Our target is the abasic site processing protein from a Bacillota bacterium.

Here is the target sequence: MCGRFTLHTPLDELAERFSLLELPFDYDYTPSYNIAPTNMVLTVLPRQAGLPRNAAAREQAEGSRMAALLRWGLTLPWQKPGSKPLINARLETIAEKPSFRNLVNTHRCLILADGFYEWKTENGGKYPLYFTLDGGRPFAFAGLWQEGDTPSCTIITQPAASFMQPIHDRMPLILTPETENLWLSPLSFKELAAKLPDPEERPLAYHRVSKMVNSPRNNSIECIQPVS

And here is the starting minibinder: NDYEFSLQDFLDMLEDYAENVKDYDPEIDDLEIDVYRLDGDNYYVLITYYDIDGKELPESYIFYFTYDPDTDIATLVYIVEN

The two are predicted to dock like this:
């Protein structure tokens, strides 16, 4: 499951890649090589999302998109503060499960990244792999978001493509520029589901990294460097 | 109501929560969700986790609820987190 990722691409490149006029510049952007659950993450929402304005969010110029910092992890109605929130949602059931079904048509977002980690189990041990697309260029996870005192989001996952199956049975839903527009559109999930990208057509590159990434306190470029 | 659900919705939410806890922790390899009846309309759900060797991990959750079959309302009463 996607439980750790990176966003270290410069802010101006992100704005260009995702067609943003402004980013939340009251926020001091720091490259992150080890984004973990409950961290604030950079997202893109439709302009009409209804997200309350706060210091970390900035209203975009009239147009199509709003950049916002959301907490990674949705909370269920009964959860206490400090319990583990929902960081993933399974694509196959998001329209049916009570945790997500009320969000799937009206509360879609992009979650920006330039790589993610997954741990491969082999010979009774686990070791981290770092995955990239298109030579490490930024991409978007499909996400859902939730209103609240601290607006939050979750990453949508899908069954692993054949290249990923030796490593893990699940992978994040990674969008293309075309399906990013579709995901943020007013179309219902039922209408857009068949148009989502086929993960077999976009194989990820990956390499082994140091187990230092296992601790979320380690946030340096060494986290993504290959090891033998 | 934050604590009242249909039975299916309640169990589906607990399944989502249980799977999500597994997503946090790379030491967790597998989980079990068991529903038990205490007495009358009182029930609990036990969620247990296992490592790759099948050994039970110390993390677990118990969700106590009542269920009224005439209305199909499950009411969450109490949670024990370990």
């Amino acid at each position: 499951m996607c439980g750790r990722f990176t966003l270290h691409t410069p802010l101006d490149e992100l704005a260009e890649r995702f067609s943003l006029l402004e980013l939340p510049f009251d926020y001091d952007y720091t490259p992150s090589y080890n984004i973990a659950p409950t961290n604030m993450v950079l997202t893109v929402l439709p302009r009409q999302a209804g997200l309350p304005r706060n210091a970390a969010a900035r209203e975009q110029a009239e147009g199509s998109r709003m950049a916002a910092l959301l907490r990674w992890g949705l909370t269920l109605p009964w959860q206490k503060p400090g319990s583990k929130p929902l960081i993933n949602a399974r694509l196959e059931t998001i329209a049916e499960k009570p945790s997500f079904r009320n969000l799937v048509n009206t509360h879609r977002c992009l979650i920006l990244a330039d790589g993610f980690y997954e741990w491969k189990t082999e010979n009774g041990g686990k070791y981290p792999l770092y995955f990239t697309l298109d030579g490490g260029r930024p991409f978007a996870f499909a996400g859902l978001w939730q209103e609240g005192d601290t607006p939050s989001c979750t990453i949508i996952t899908q069954p692993a493509a054949s290249f990923m199956q030796p490593i893990h049975d699940r992978m994040p839903l990674i969008l293309t520029p075309e399906t990013e527009n579709l995901w943020l559109s007013p179309l219902s999930f039922k209408e857009l589901a068949a148009k989502l990208p086929d993960p077999e057509e976009r194989p990820l590159a990956y390499h082994r990294v140091s187990k230092m990434v296992n601790s979320p306190r380690n946030n340096s470029i060494e986290c993504i460097q290959p090891v033998s | 109501n934050d604590y009242e659900f249909s039975l299916q919705d309640f169990l589906d939410m607990l399944e989502d929560y249980a799977e999500n806890v597994k997503d946090y922790d790379p030491e967790i390899d597998d989980l079990e969700i068991d529903v038990y009846r205490l007495d009358g309309d009182n029930y609990y759900v036990l969620i247990t986790y296992y490592d790759i060797d099948g050994k039970e991990l110390p993390e677990s959750y118990i969700f106590y609820f009542t269920y009224d079959p005439d209305t199909d309302i499950a009411t969450l009463v109490y949670i024990v987190e370990n």

Every structure and binding outcome here is a computed prediction, not a measurement.

We begin with Y to W at position 24, in the binder's first helix. The complex with this edit is predicted to be tighter than with the starting design. Y24 already rests against the target's P37, K84, P85 and I87 and hydrogen-bonds to the backbone of P85. W keeps all of that and also reaches target T38, so the larger ring probably covers this patch more fully. This variant becomes the template, the best design so far, on which we make further edits.

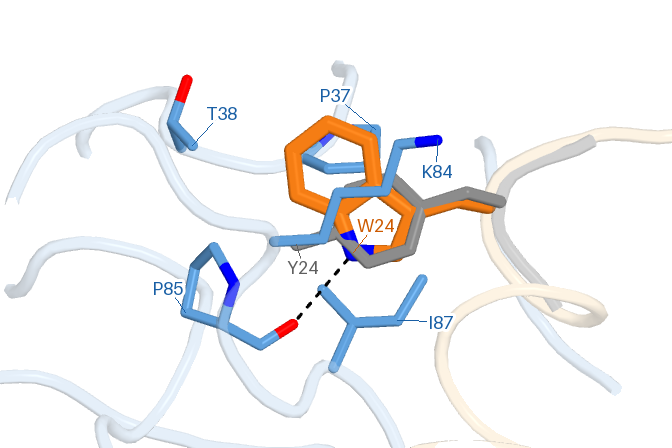
Here is Y to W at position 24, with the old side chain gray, the new one orange, and target P37, T38, K84, P85 and I87 blue. The close-ups each come from a single predicted structure, whose polar contacts are dashed; only those that persist from model to model count as bonds in the text.

The next step pairs D to Y at position 9 with I to D at position 28. Applied to the template, these edits strongly disfavor predicted binding. In the binder's helix, D9 lies against target P98 and forms a salt bridge with target R101, while its loop residue I28 only grazes target K126. The variant cannot be placed reliably on the target. Losing the salt bridge is a plausible cause, but we cannot separate the edits, and neither is kept.

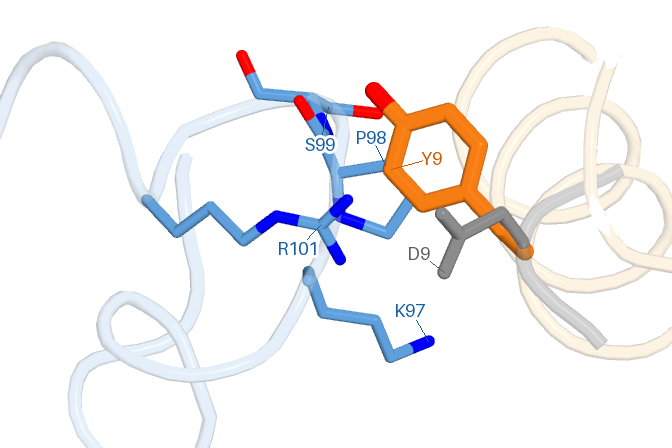
D to Y at position 9 is laid onto the template's pose, near target P98 and R101.

Now take W to K at position 24 and I to V at position 52. The prediction flags this pair as probably far looser than the template. The binder gives up the broad ring that covers target P37, P85 and I87, and shortens a loop side chain that touches target T121. No dependable pose emerges, but a flexible, charged K seems a poor substitute for that ring, especially beside the target's K84. The template stays.

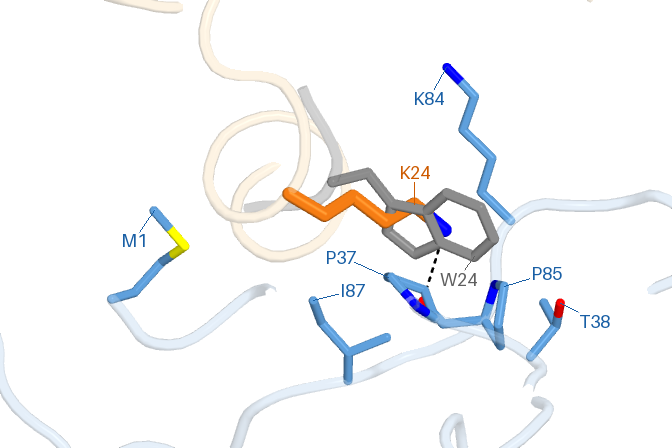
W to K at position 24 appears with target P37, K84, P85 and I87.

This step combines D to W at position 9, K to V at position 22 and F to M at position 63. In this variant, the binder's modelled hold on the target is much weaker. W9 still touches target P98 but has no salt bridge to R101. V22 loses a faint contact with target M1, and M63, on a strand, meets target W78 as F did. Elsewhere, the binder gains contacts with target T121 and G125, while its helix loses some with W78, P98 and S99. Suspicion again falls on the missing charge at position 9, without proof, and we drop these edits.

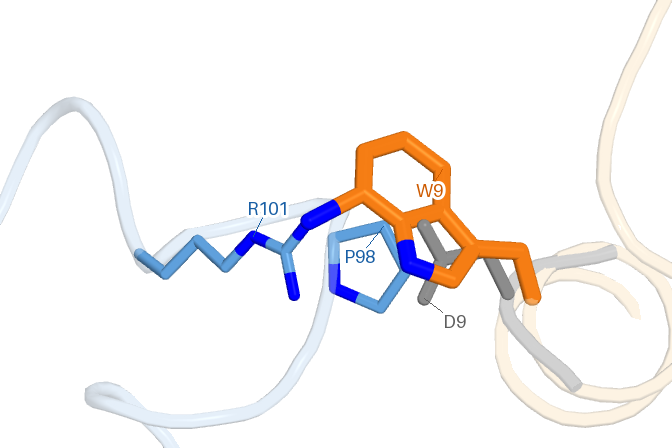
D to W at position 9 is shown beside target P98 and R101.

Next come V to H at position 21, W to F at position 24 and F to M at position 63. The resulting complex is expected to be far looser than with the template. The binder's V21 and W24 both lean on target K84, and its F63 on target W78. Smaller or more polar side chains may weaken both patches at once, though the new arrangement is too uncertain to tell. Nothing carries forward.

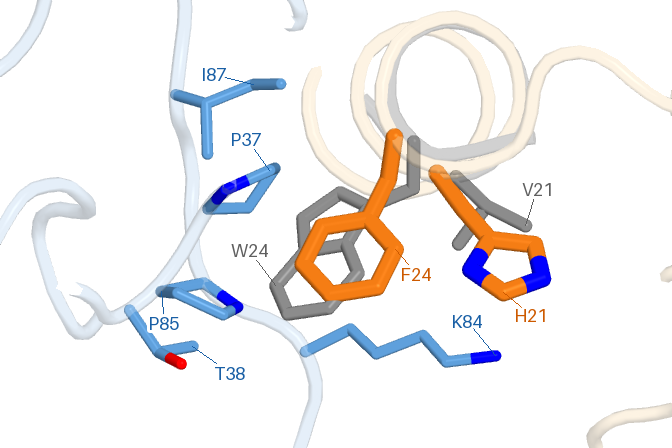
W to F at position 24 and V to H at position 21 appear with target P37, K84, P85 and I87.

Consider Y to W at position 17, with L to R at the binder's position 76. Made on the template, the pair is predicted to disfavor binding. On the helix, W17 keeps target W78 and Q79, trades target L76 for K84 and L86, and hydrogen-bonds to the K84 backbone. On the binder's strand, R76 loses the contact that L made with target W78, and binder L14 lets go of that ring too. Poorer hydrophobic cover of W78 may outweigh the gains, and the template stands.

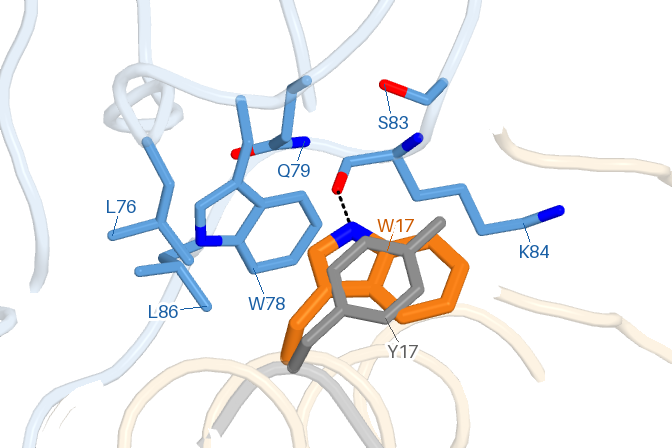
Y to W at position 17 is drawn among target L76, W78, Q79, K84 and L86.

Now we try Y to F at position 17 and D to N at position 53. This pair is flagged as probably tighter than the template in the prediction. F17 stays against target W78 and Q79 but no longer touches target L76. Binder position 53, in a loop, makes no lasting contact before or after. The contacts don't explain the gain, and both edits enter the template.

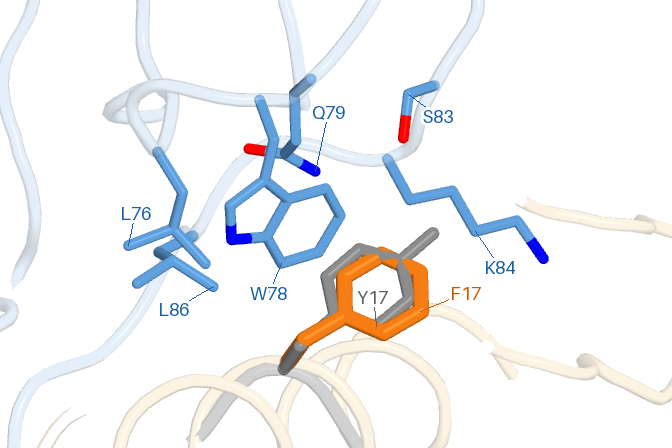
Y to F at position 17 is drawn among target L76, W78 and Q79.

We move to E to L at position 19 and D to S at position 25. In this variant, the binder's predicted hold is essentially unchanged. The helix exchanges a salt bridge with target R90 for nonpolar contact with the same residue, and S25, in a binder loop, just brushes target K84. That salt bridge may therefore be replaceable, but with no clear gain, the template remains.

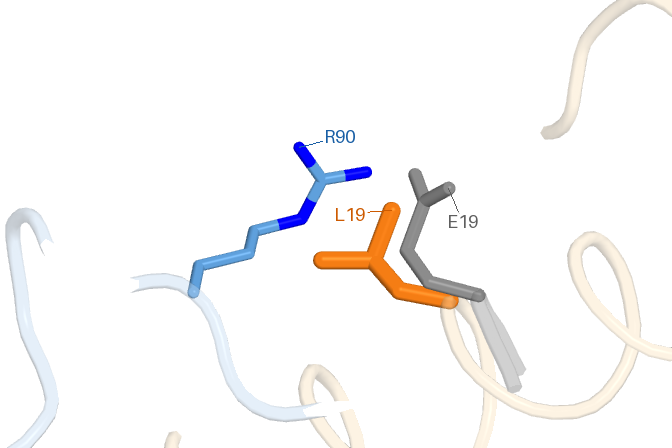
E to L at position 19 is shown with target R90.

The following step brings D to V at position 16, K to E at position 22 and P to I at position 26. The complex bearing these edits is predicted to be far looser than with the template. Binder D16 has a salt bridge to target K97 and a hydrogen bond to S99. Binder P26 touches target W119 and bonds through its backbone to K126, while binder K22 has no stable partner. Without a trustworthy pose, we cannot say which edit does the damage, and all are dropped.

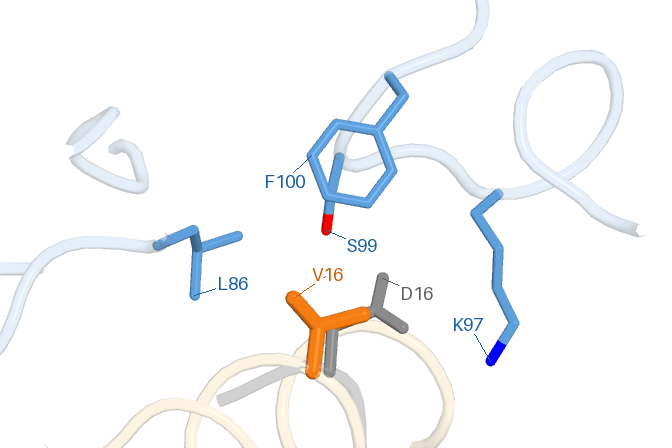
D to V at position 16 is overlaid on the template's pose, near target L86, K97, S99 and F100.

Then we have D to T at position 16, D to G at position 39 and I to V at position 52. Applied to the template, these edits favor predicted binding. T16 leaves target K97 and S99 for the hydrophobic L86 and F100, and binder D12 picks up a salt bridge to K97. V52 reaches target G124 and G125 as well as T121, while binder position 39 stays out of contact. Binder N20 also trades hydrogen bonds to the backbone of target K84 and P85 for one to N88. So the charge at position 16 seems dispensable here. No single edit earns the credit, and all join the template.

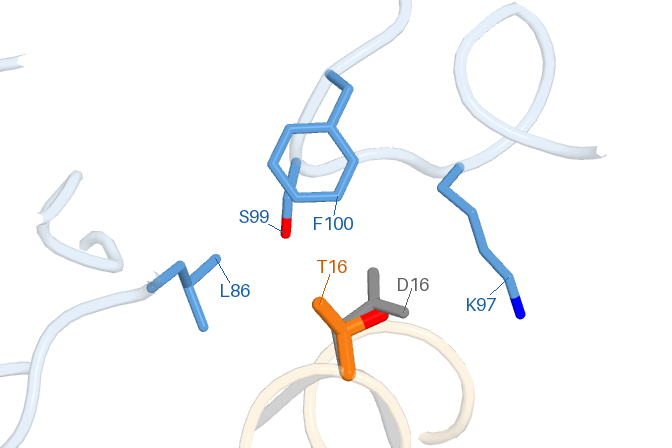
D to T at position 16 appears with target L86, K97, S99 and F100.

Take M to S at position 13, N to F at position 20 and L to V at the binder's position 76. The prediction flags this set as probably much looser than the template. Binder M13 spans target L76, P77, W78 and P98, and the binder's own L76 also meets W78. Binder N20 hydrogen-bonds to the backbone of target I87 and N88. The variant's placement is unresolved, but shorter side chains would cover less, and an F ring cannot supply an amide's hydrogen bonds. We keep the template.

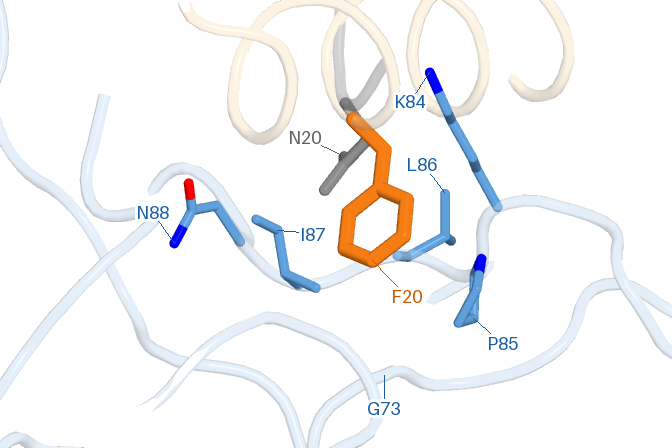
N to F at position 20 is laid onto the template's pose, by target L86, I87 and N88.

Here we make F to Y at position 5, M to I at position 13 and E to D at position 27. The binder's computed hold in this variant is about the same. Y5, on a strand, replaces packing against target P77 and W78 with a hydrogen bond to W78. I13 retains target L76, W78 and P98, and D27 loses a marginal touch on target N214. Another hydrophobic residue seems tolerable at position 13, but the template does not change.

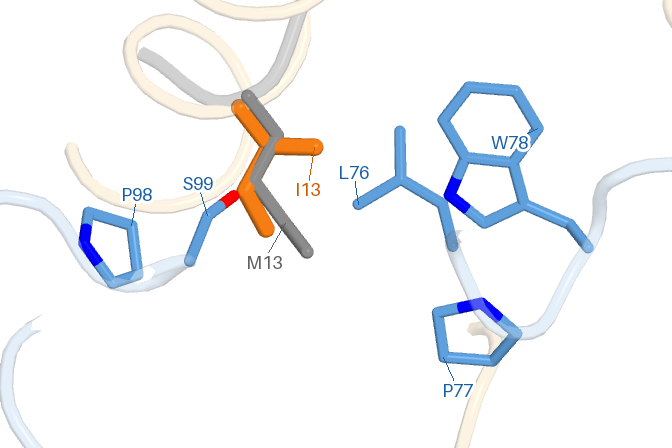
M to I at position 13 is shown among target L76, P77, W78 and P98.

Next are D to E at position 2 and D to K at position 12. This complex is expected to be far looser than with the template. Binder D2 sits in a loop against target P77, and binder D12 touches target P98 and pairs with K97. We have no reliable structure for the variant, but K12 would plausibly turn that attraction into repulsion. Neither edit is kept.

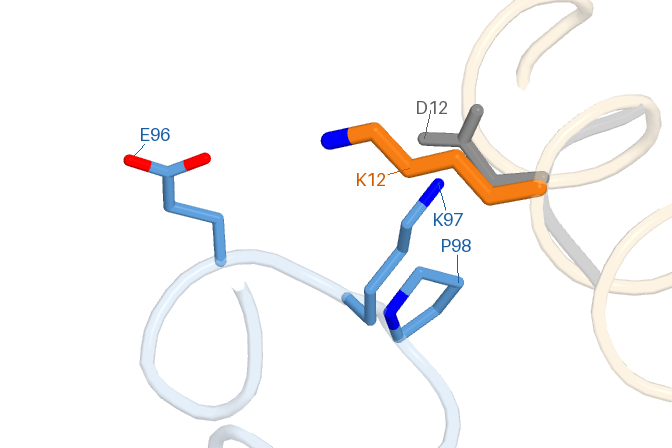
D to K at position 12 is overlaid on the template's pose, beside target E96, K97 and P98.

Now consider M to Q at position 13, L to I at position 14 and W to Y at position 24. On the template, these edits are predicted to disfavor binding. Q13 hydrogen-bonds to target W78 and keeps P98, but loses target L76 and P77. I14 slips away from target W78, and Y24 no longer reaches target T38. Thinner packing is the likely reason, consistent with our first step, and the template stays.

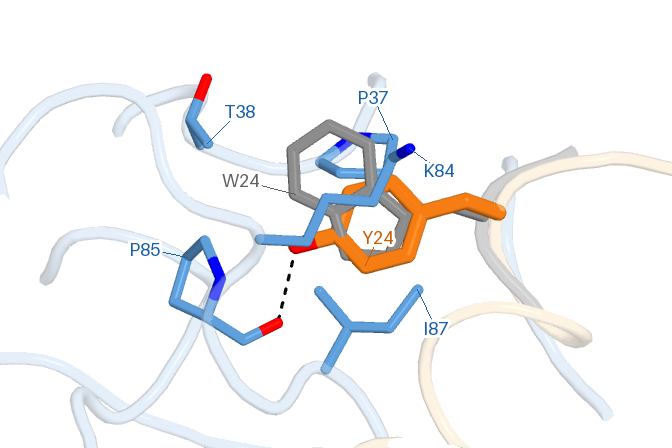
W to Y at position 24 appears with target P37, T38, K84, P85 and I87.

We turn to D to Y at position 9, L to R at position 14 and N to Y at position 20. The prediction flags them as probably far looser than the template. They remove the acid facing target R101, put a charge where L meets target W78, and replace the amide bonded to the backbone of target I87 and N88. Any of these could matter, and there is no credible pose to decide among them. We discard the set.

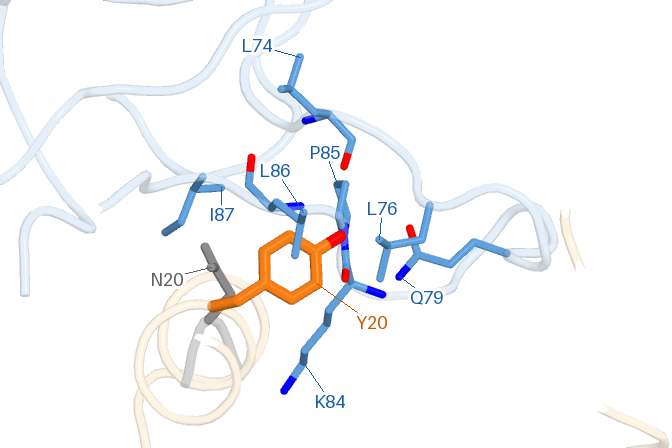
N to Y at position 20 is laid onto the template's pose, near target K84, P85, L86 and I87.

The best design overall carries T16, F17, W24, G39, V52 and N53. It has a confidently modelled interface and is predicted to bind far better than the start.

Here is its sequence: NDYEFSLQDFLDMLETFAENVKDWDPEIDDLEIDVYRLGGDNYYVLITYYDVNGKELPESYIFYFTYDPDTDIATLVYIVEN

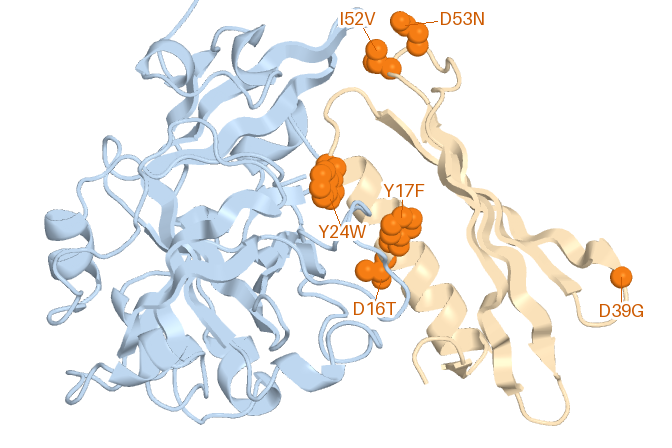
The whole final complex shows the target in pale blue, the binder in pale orange, and side chains that differ from the start as orange spheres.

So what does this target want? The predictions favor a binder whose helix carries most of the interface. The clearest preference, and the only one tested alone, is W at position 24, against target P37, T38, K84, P85 and I87. They also favor hydrophobic cover around target W78, from binder F5, M13, L14, F63 and L76, with F17 nearby. Acids at binder positions 9 and 12 suit target R101 and K97, and N20 suits the target's backbone at I87 and N88. Binder T16 against target L86 and F100, and binder V52 against target T121, G124 and G125, are favored as part of a group.

The predictions argue against smaller residues at binder position 24, aromatics at 9 or 20, a positive charge at 12, and polar or charged replacements at 13, 14 or 76. Most of these warnings come from combined edits, so treat them as inferences.